The starting design was a helical minibinder of 63 residues, modelled against a DUF3786 domain-containing protein from a Candidatus Bathyarchaeota archaeon. It lay with its first, second and fourth helices against a largely helical face of the target. No binding measurements entered this account, and every structure and effect in it was predicted.

Target sequence: MVKLVNIRFFEGGQAHESFVRNGMKDRTSILKHISRREAEILAEALGGFFLDPPPIEDSSIEWAVAFQPVKNFKICYLMRRNEPEFEDELQILYDVEGTPFSIPAEDVADFTLLYANAMIYGVRNILGRKDIPGISRYL

Starting design: SILKKFMKAKTPEDFLIAIVLRVIRLKAKEKKTKKAEKLLEKAIKVAREGKDLEELRKIYEEV

Computed backbone of the complex, before any changes:
Amino acid sequence: MVKLVNIRFFEGGQAHESFVRNGMKDRTSILKHISRREAEILAEALGGFFLDPPPIEDSSIEWAVAFQPVKNFKICYLMRRNEPEFEDELQILYDVEGTPFSIPAEDVADFTLLYANAMIYGVRNILGRKDIPGISRYL
Amino acid sequence: SILKKFMKAKTPEDFLIAIVLRVIRLKAKEKKTKKAEKLLEKAIKVAREGKDLEELRKIYEEV
């Protein structure tokens, strides 16, 4: 992994930054409760990648997973444990190394939220963590 | 719905297929062209018949 970017990198990315941030706020409230081992299980079960070591060298990162919707483009979710001084944060970065075409930011945002939804589904239905409440009738 | 697809998924590839197909559907709905609608129909058929994620990825690139 050589080329990590945030959503502003993509055409129209600034316009989608708040959409992703707001959509991920609720999803983080669920995903922050899973352990490193649980994240590994989810990544494998959902066709993603458990990133060990994480793509950023930072001791605050407890776990990192990625999903690849198209060739050479990965969406990376990094669980940062910042408490008690700051809230725990699910940082979203994109690996665009070798991506064969330009991906619109709207699609990047959609993929980001949909893979997060898949992980939340997995928390309930693959990990069996029914103790973590959902965020809607669908999740 | 995306939830129903997740409930039917039996392999890791099924989850990826469901998500890529969902984005193809969203793109086609936004473009509203006959080409995009035909590509969506092709994507649905591919997902049902072969579970070929790479073919879906190619269709996504065309929408």

Binder helix 2 ran along the target, with P12, F15, L16, I19 and V23 covering a mostly nonpolar surface that included target A45, L46, F111, L114 and Y115. Further along, binder K27 formed a salt bridge with target D107, and binder E30 lay near the like-charged target E106. From helix 1, L3 and F6 rested on target Y121, while helix 4 placed R57, Y60 and E61 against the target's loops. Each mutant was built on and compared with the working design, the best obtained up to that point.

Swapped into the working design, I19V+R22I+E61D greatly impaired predicted binding. Binder I19 had packed against target F111, L114 and Y115, R22 against L114, and E61 against F101. All three replacements were shorter and may have fallen short of these partners, but the mutant had no reliable pose in which to examine this.

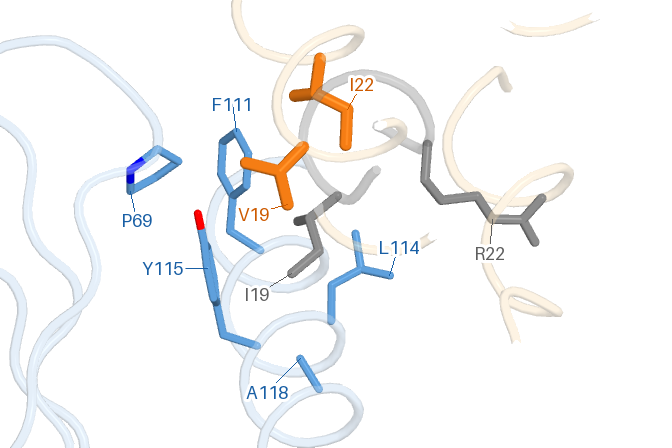
I19V and R22I near target F111, L114 and Y115, with old side chains in gray, new ones in orange and target residues in blue. Each close-up shows one of several predicted models, with close polar atoms joined by dashes; the text counts only contacts that most of the models share.

Computationally, the binder carrying L16K+I19V+R22I bound far less favorably than the working design, and its placement was again uncertain. Besides repeating two helix 2 substitutions, it put a charge where L16 had lain against target G47 and Y115. Burying a lysine is generally costly, although its share of the loss could not be separated.

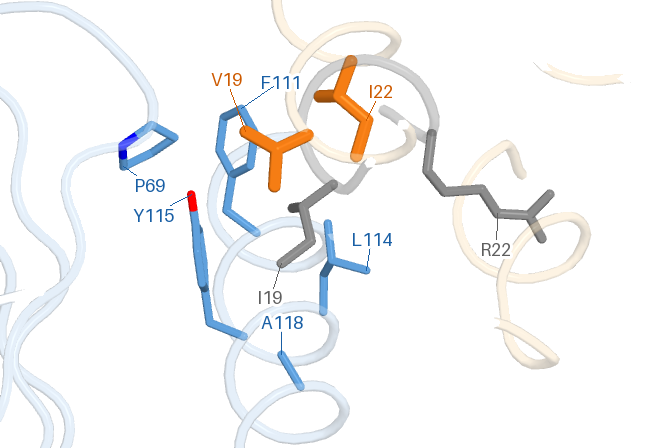
I19V and R22I beside target P69, F111, L114, Y115 and A118.

F6L was a probable large impairment. In helix 1, F6 had packed against target N117, A118 and Y121, with a backbone hydrogen bond to Y121. No dependable pose emerged with leucine, which suggested that the broad aromatic ring helped to seat this helix.

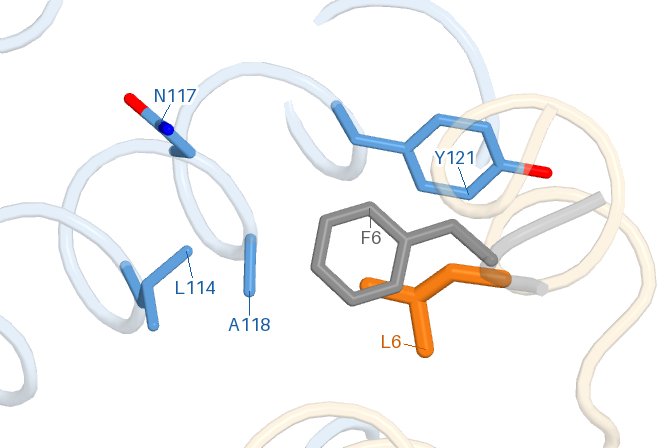
F6L laid onto the earlier design's pose, near target N117, A118 and Y121.

The E41K mutant was expected to bind much more weakly than the working design. Position 41, in helix 3, had made no lasting contact with the target, and the mutant could not be placed with confidence. The contacts did not explain the effect of this charge reversal.

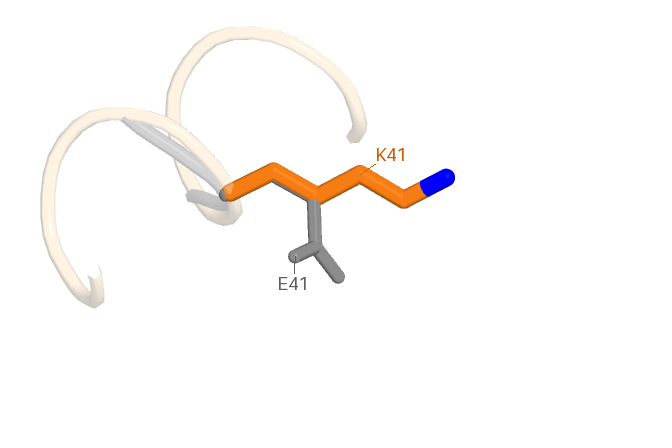
E41K laid onto the earlier design's pose, with no target residue close enough to be drawn.

Following L3D+L16Q+K27R, the modelled complex was far more stable, and this mutant became the working design. Q16 kept leucine's packing against target Y115 while adding hydrogen bonds to that residue and to the backbone of target L46 and G47. An amide plausibly suited this site because it could satisfy polar groups that leucine merely covered. R27 retained the salt bridge to target D107 and reached P104, whereas D3 gave up the contact with target Y121 and only grazed Y138 and L139. Binder V23 also came against target D107. The gain belonged to the three substitutions jointly.

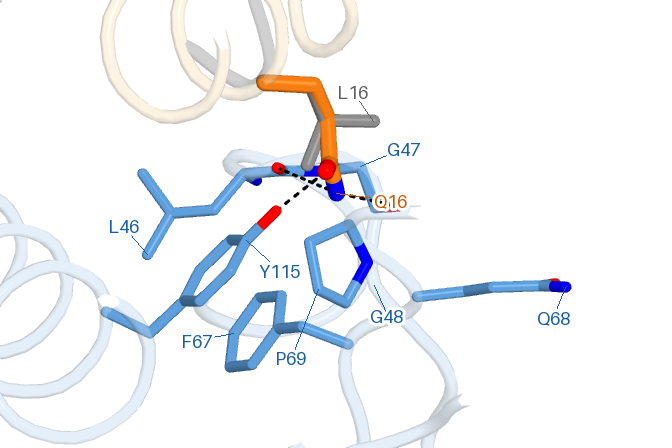
L16Q beside target L46, G47 and Y115.

With M7A+R22Y+Y60I, predicted binding deteriorated sharply. In helix 4, Y60 had packed against target V70, F101, D107 and F111 and hydrogen-bonded to D107, but isoleucine only brushed P69. Binder R57 also lost its hydrogen bond to the backbone of target P69. Y22 exchanged target L114 for packing on F111 and hydrogen bonds to D107 and D110, and A7 lost a marginal contact with Y121. The new bonds apparently did not offset the loosening of helix 4.

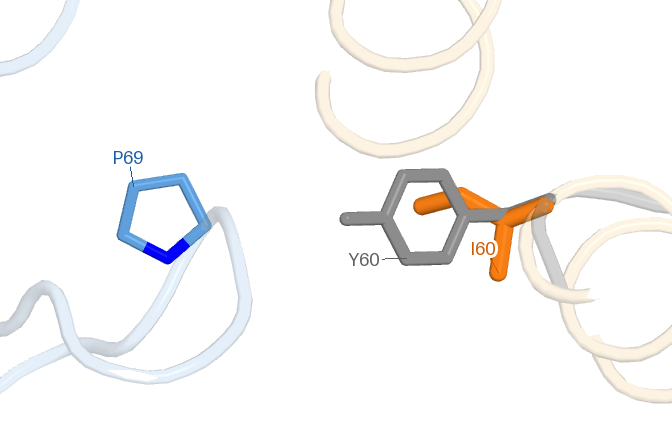
Y60I near target P69, with the old binder laid onto the new pose.

Introduced into the working design, I2A+Q16L+R22Y severely weakened computed binding. Leucine at 16 still packed against target L46 and Y115 but could not make glutamine's hydrogen bonds. Y22 stayed on target L114, and position 2 remained peripheral. Binder D3 and K4 gained contacts, while F6 left target A118 and V20 left target P69. The result was consistent with a role for the Q16 amide, without isolating it.

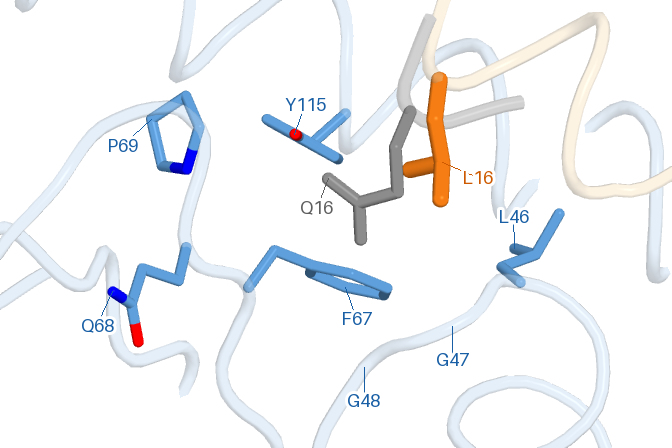
Q16L beside target L46, G47 and Y115.

In the calculations, the binder carrying P12T bound much less favorably than the working design. Near the start of helix 2, proline had rested on target A45. Threonine touched L46 and G47 as well, yet binder F6 lost its packing on target N117 and A118. Proline's rigidity may have held the first two helices in an arrangement that mattered more than the added local contact.

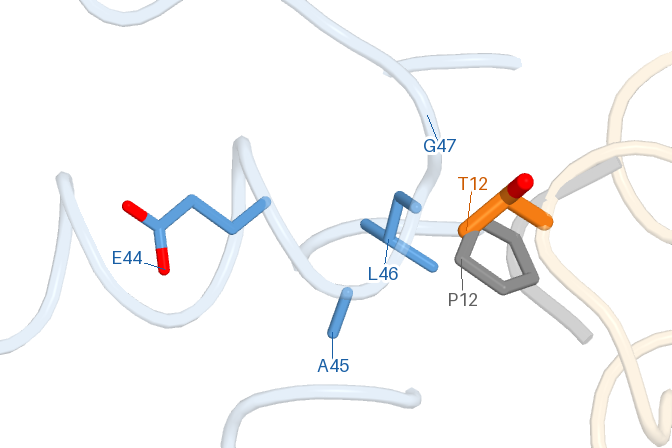
P12T beside target A45, L46 and G47.

F6Y+F15D+L26I probably impaired binding, and the binder adopted a different pose. Y6 moved from the target Y121 patch to target F19, D110, L113 and L114, hydrogen-bonding to D110. Where F15 had packed against target L46 and Y121, aspartate lay on L114 and Y121 and hydrogen-bonded to N117 and Y121. Position 26 shifted from target D110 to V70 and F111. Replacing a ring with a charge on the nonpolar face may have driven this rearrangement.

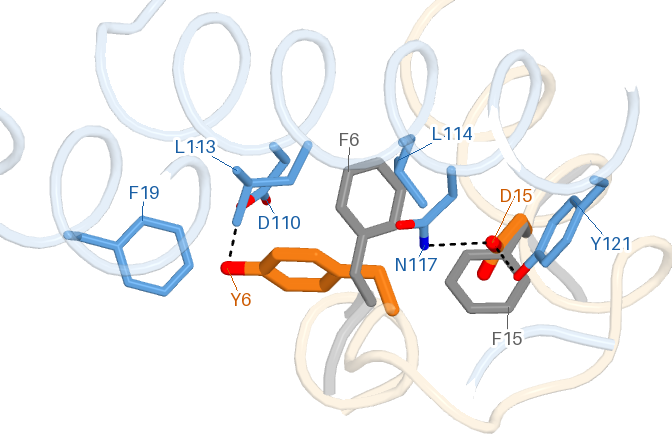
F6Y and F15D near target F19, D110, L114, N117 and Y121, with the old binder laid onto the new pose.

One would have expected the F6L+P12V+E61T mutant to bind far more weakly than the working design. L6 made only glancing contact with target L114, N117 and A118 and no longer reached Y121. V12 moved from target A45 to L46 and G47, while T61 preserved the packing on F101. Both F6L alone and the earlier removal of P12 had been costly, so either position could have contributed.

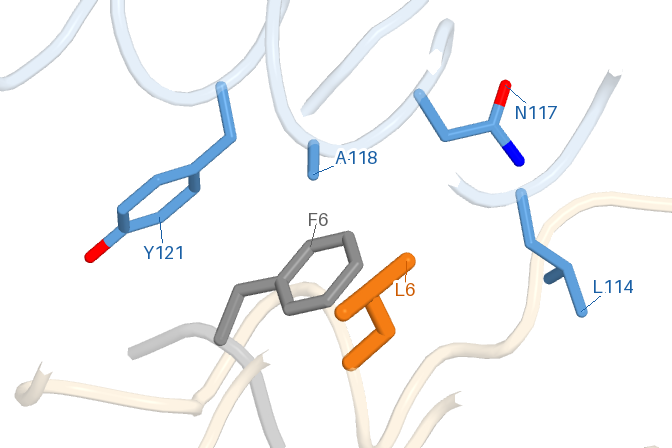
F6L near target L114, N117, A118 and Y121.

After E41K was made in the current working design, the complex was predicted to be more stable, and the substitution was carried forward. Neither glutamate nor lysine at this helix 3 position held a contact with the target, so the interface offered no explanation. The same substitution had been strongly unfavorable in the starting design, and it therefore supported no general preference for positive charge here.

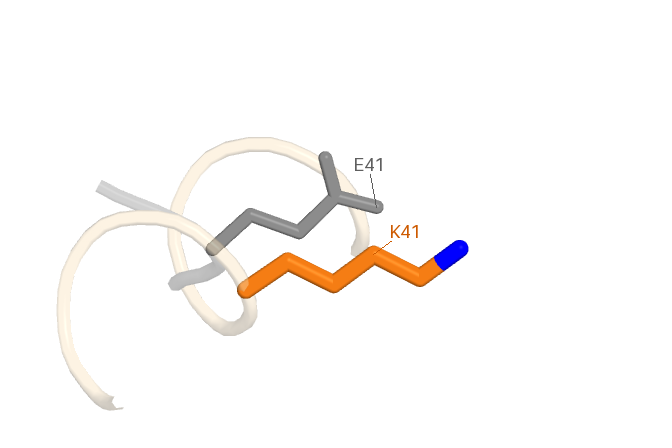
E41K, with no target residue near enough to be shown.

Modelled binding fell steeply with F6W+R22M+E30I, and the pose changed. Tryptophan at 6 made no persistent contact, and M22 lay on target D110 and F111 instead of L114. I30 removed the like-charge pairing with target E106 but offered nothing in its place. The larger ring may not have fitted the phenylalanine site, although the accompanying substitutions left this uncertain.

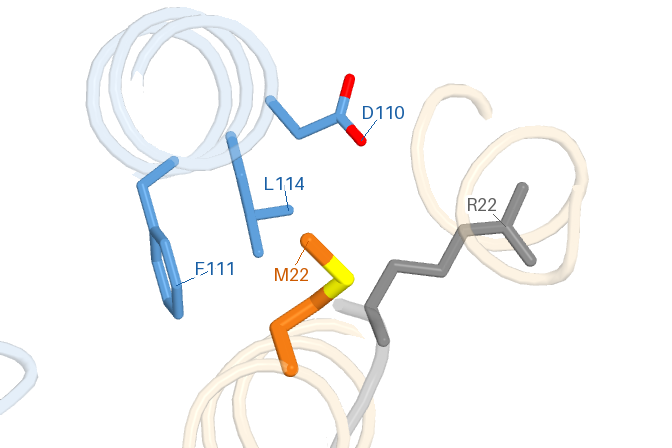
R22M near target D110, F111 and L114.

Placed in the working design, Y60M greatly reduced predicted binding. Methionine kept neither the packing against target V70, F101, D107 and F111 nor the hydrogen bond to D107, and the binder sat differently. Together with the earlier isoleucine mutant, this suggested that hydrophobicity was not enough, and that the site favored a broad ring tipped with a hydroxyl.

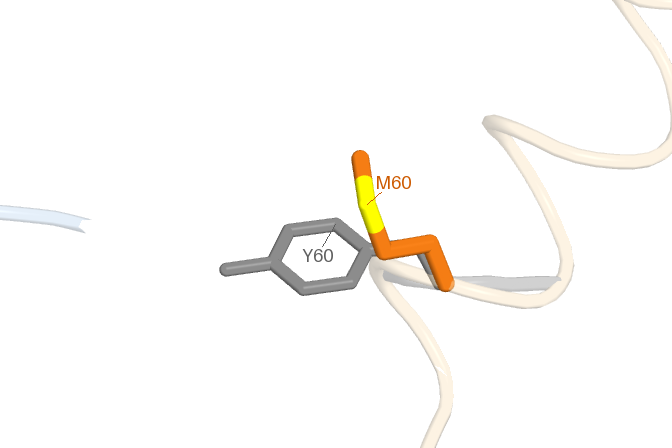
Y60M with the old binder laid onto the new pose and no target residue close enough to be drawn.

The binder carrying Q16R+I19R+R27Y was computed to bind far less favorably than the working design, and no convincing pose was found. The substitutions removed the amide bonded to target L46, G47 and Y115, the isoleucine packed on F111, L114 and Y115, and the salt bridge to D107. Two long cationic side chains were probably hard to accommodate on this largely nonpolar surface.

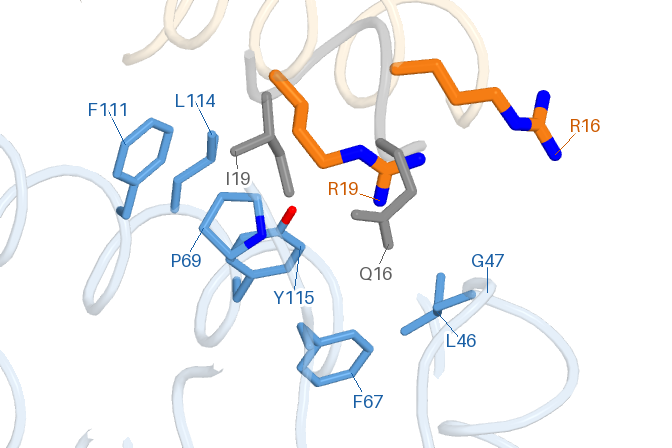
Q16R and I19R near target L46, G47, F111, L114 and Y115.

F15L amounted to a probable major loss of binding. Phenylalanine in helix 2 had spanned target L46 and Y121, whereas leucine reached L46 and A118. Binder M7 gained packing on target Y121, but I2 lost it, and S1 left target L139. The ring thus seemed to be needed both to reach Y121 and to keep helix 1 in position.

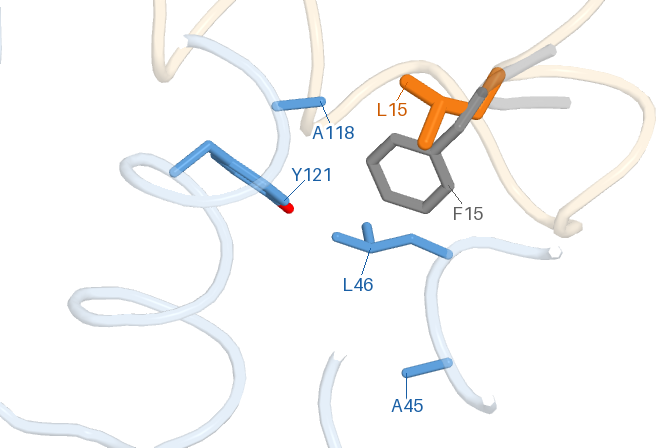
F15L among target A45, L46, A118 and Y121.

The S1Y mutant was expected to bind less tightly than the working design. The N-terminal serine had lain against target L139, while tyrosine made a backbone hydrogen bond to N117. Binder F6 and M7 gained interactions with target Y121, and R27 a salt bridge with target E106. However, binder D3, which in the working design now packed on target Y121, formed a salt bridge with R124 and hydrogen-bonded to N125, lost all of these. The bulky terminal residue may have displaced it.

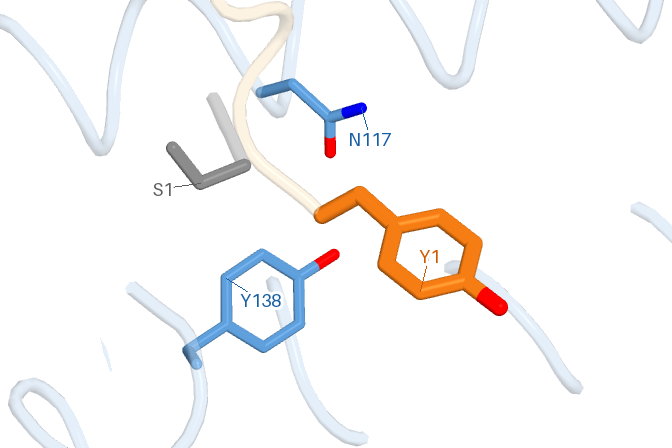
S1Y near target N117 and Y138, with the old binder laid onto the new pose.

Following I2T+D3S+R27K, the predicted complex was much less stable. In the working design, I2 packed against target N117, I120, Y121 and Y138, but threonine scarcely reached N117. S3 rested on target L139 without aspartate's links to R124 and N125, and binder S1 lost its own contact with L139. Because K27 preserved the salt bridge to target D107, the loss more likely arose in helix 1.

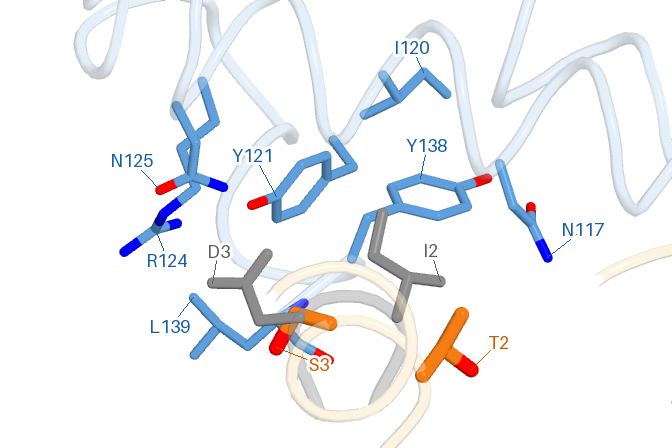
I2T and D3S near target N117, I120, Y121, R124 and N125.

With K5Q+M7K+E30R, predicted binding improved, and the mutant became the working design. In helix 2, R30 replaced a glutamate that had faced the acidic target E106, and it packed on that residue while forming salt bridges with D107 and D110. Q5, unlike the lysine before it, engaged the target, hydrogen-bonding to N117 and packing on R137. Position 7 stayed at the fringe of target Y121. Binder I2 exchanged target Y138 for I135 and R137, S1 and D3 lost some packing, and R22 came near the like-charged target R137. Charge complementarity at position 30 was an attractive explanation, but it was not tested alone.

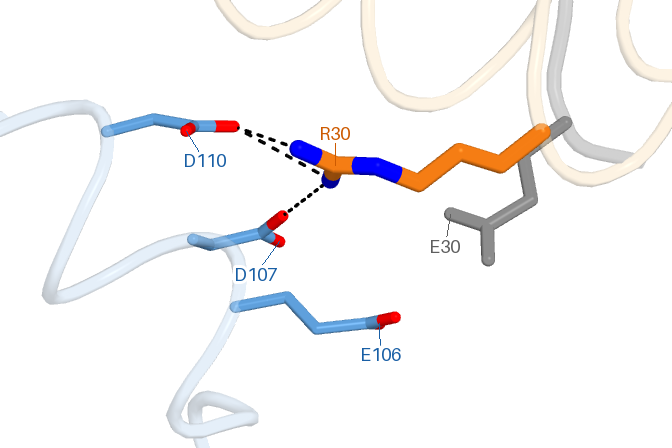
E30R beside target E106, D107 and D110.

The best design overall therefore carried L3D+K5Q+M7K+L16Q+K27R+E30R+E41K. Its interface was modelled with confidence, and it was predicted to bind far better than the starting design.

Final design: SIDKQFKKAKTPEDFQIAIVLRVIRLRAKRKKTKKAEKLLKKAIKVAREGKDLEELRKIYEEV

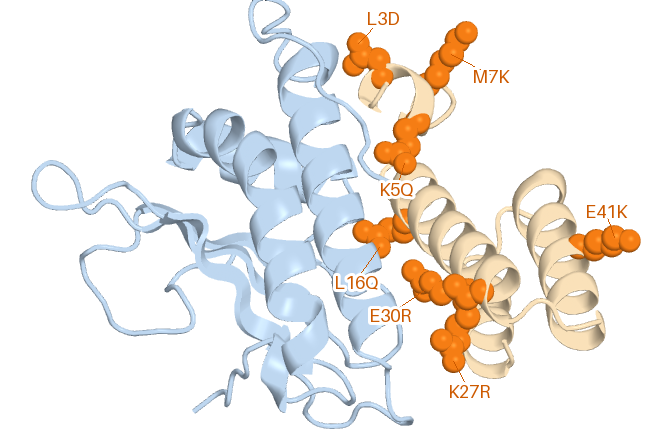
The whole final complex, with the target in pale blue, the binder in pale orange and side chains that differ from the start as orange spheres.

Taken together, the predictions favored a binder with a closely fitted nonpolar core and polar edges matched to the target. Single substitutions gave the clearest support to phenylalanine at binder positions 6 and 15 around target Y121, tyrosine at 60 against target V70, F101, F111 and D107, and proline at 12 beside target A45. Evidence from combined substitutions favored isoleucine at 19 on target F111, L114 and Y115, isoleucine at 2 near target I120 and Y121, and glutamine at 16 to bond with target Y115 and the L46 and G47 backbone. At the edges, the preferred designs offered positive side chains at 27 and 30 to the acidic target patch of E106, D107 and D110, aspartate at 3 to target R124 and N125, and glutamine at 5 to target N117. The predictions disfavored aliphatic replacements for the aromatic anchors, loss of P12 and a bulky N-terminal residue, and they argued less directly against charges at 15, 16 or 19 and against shortening I2 or I19.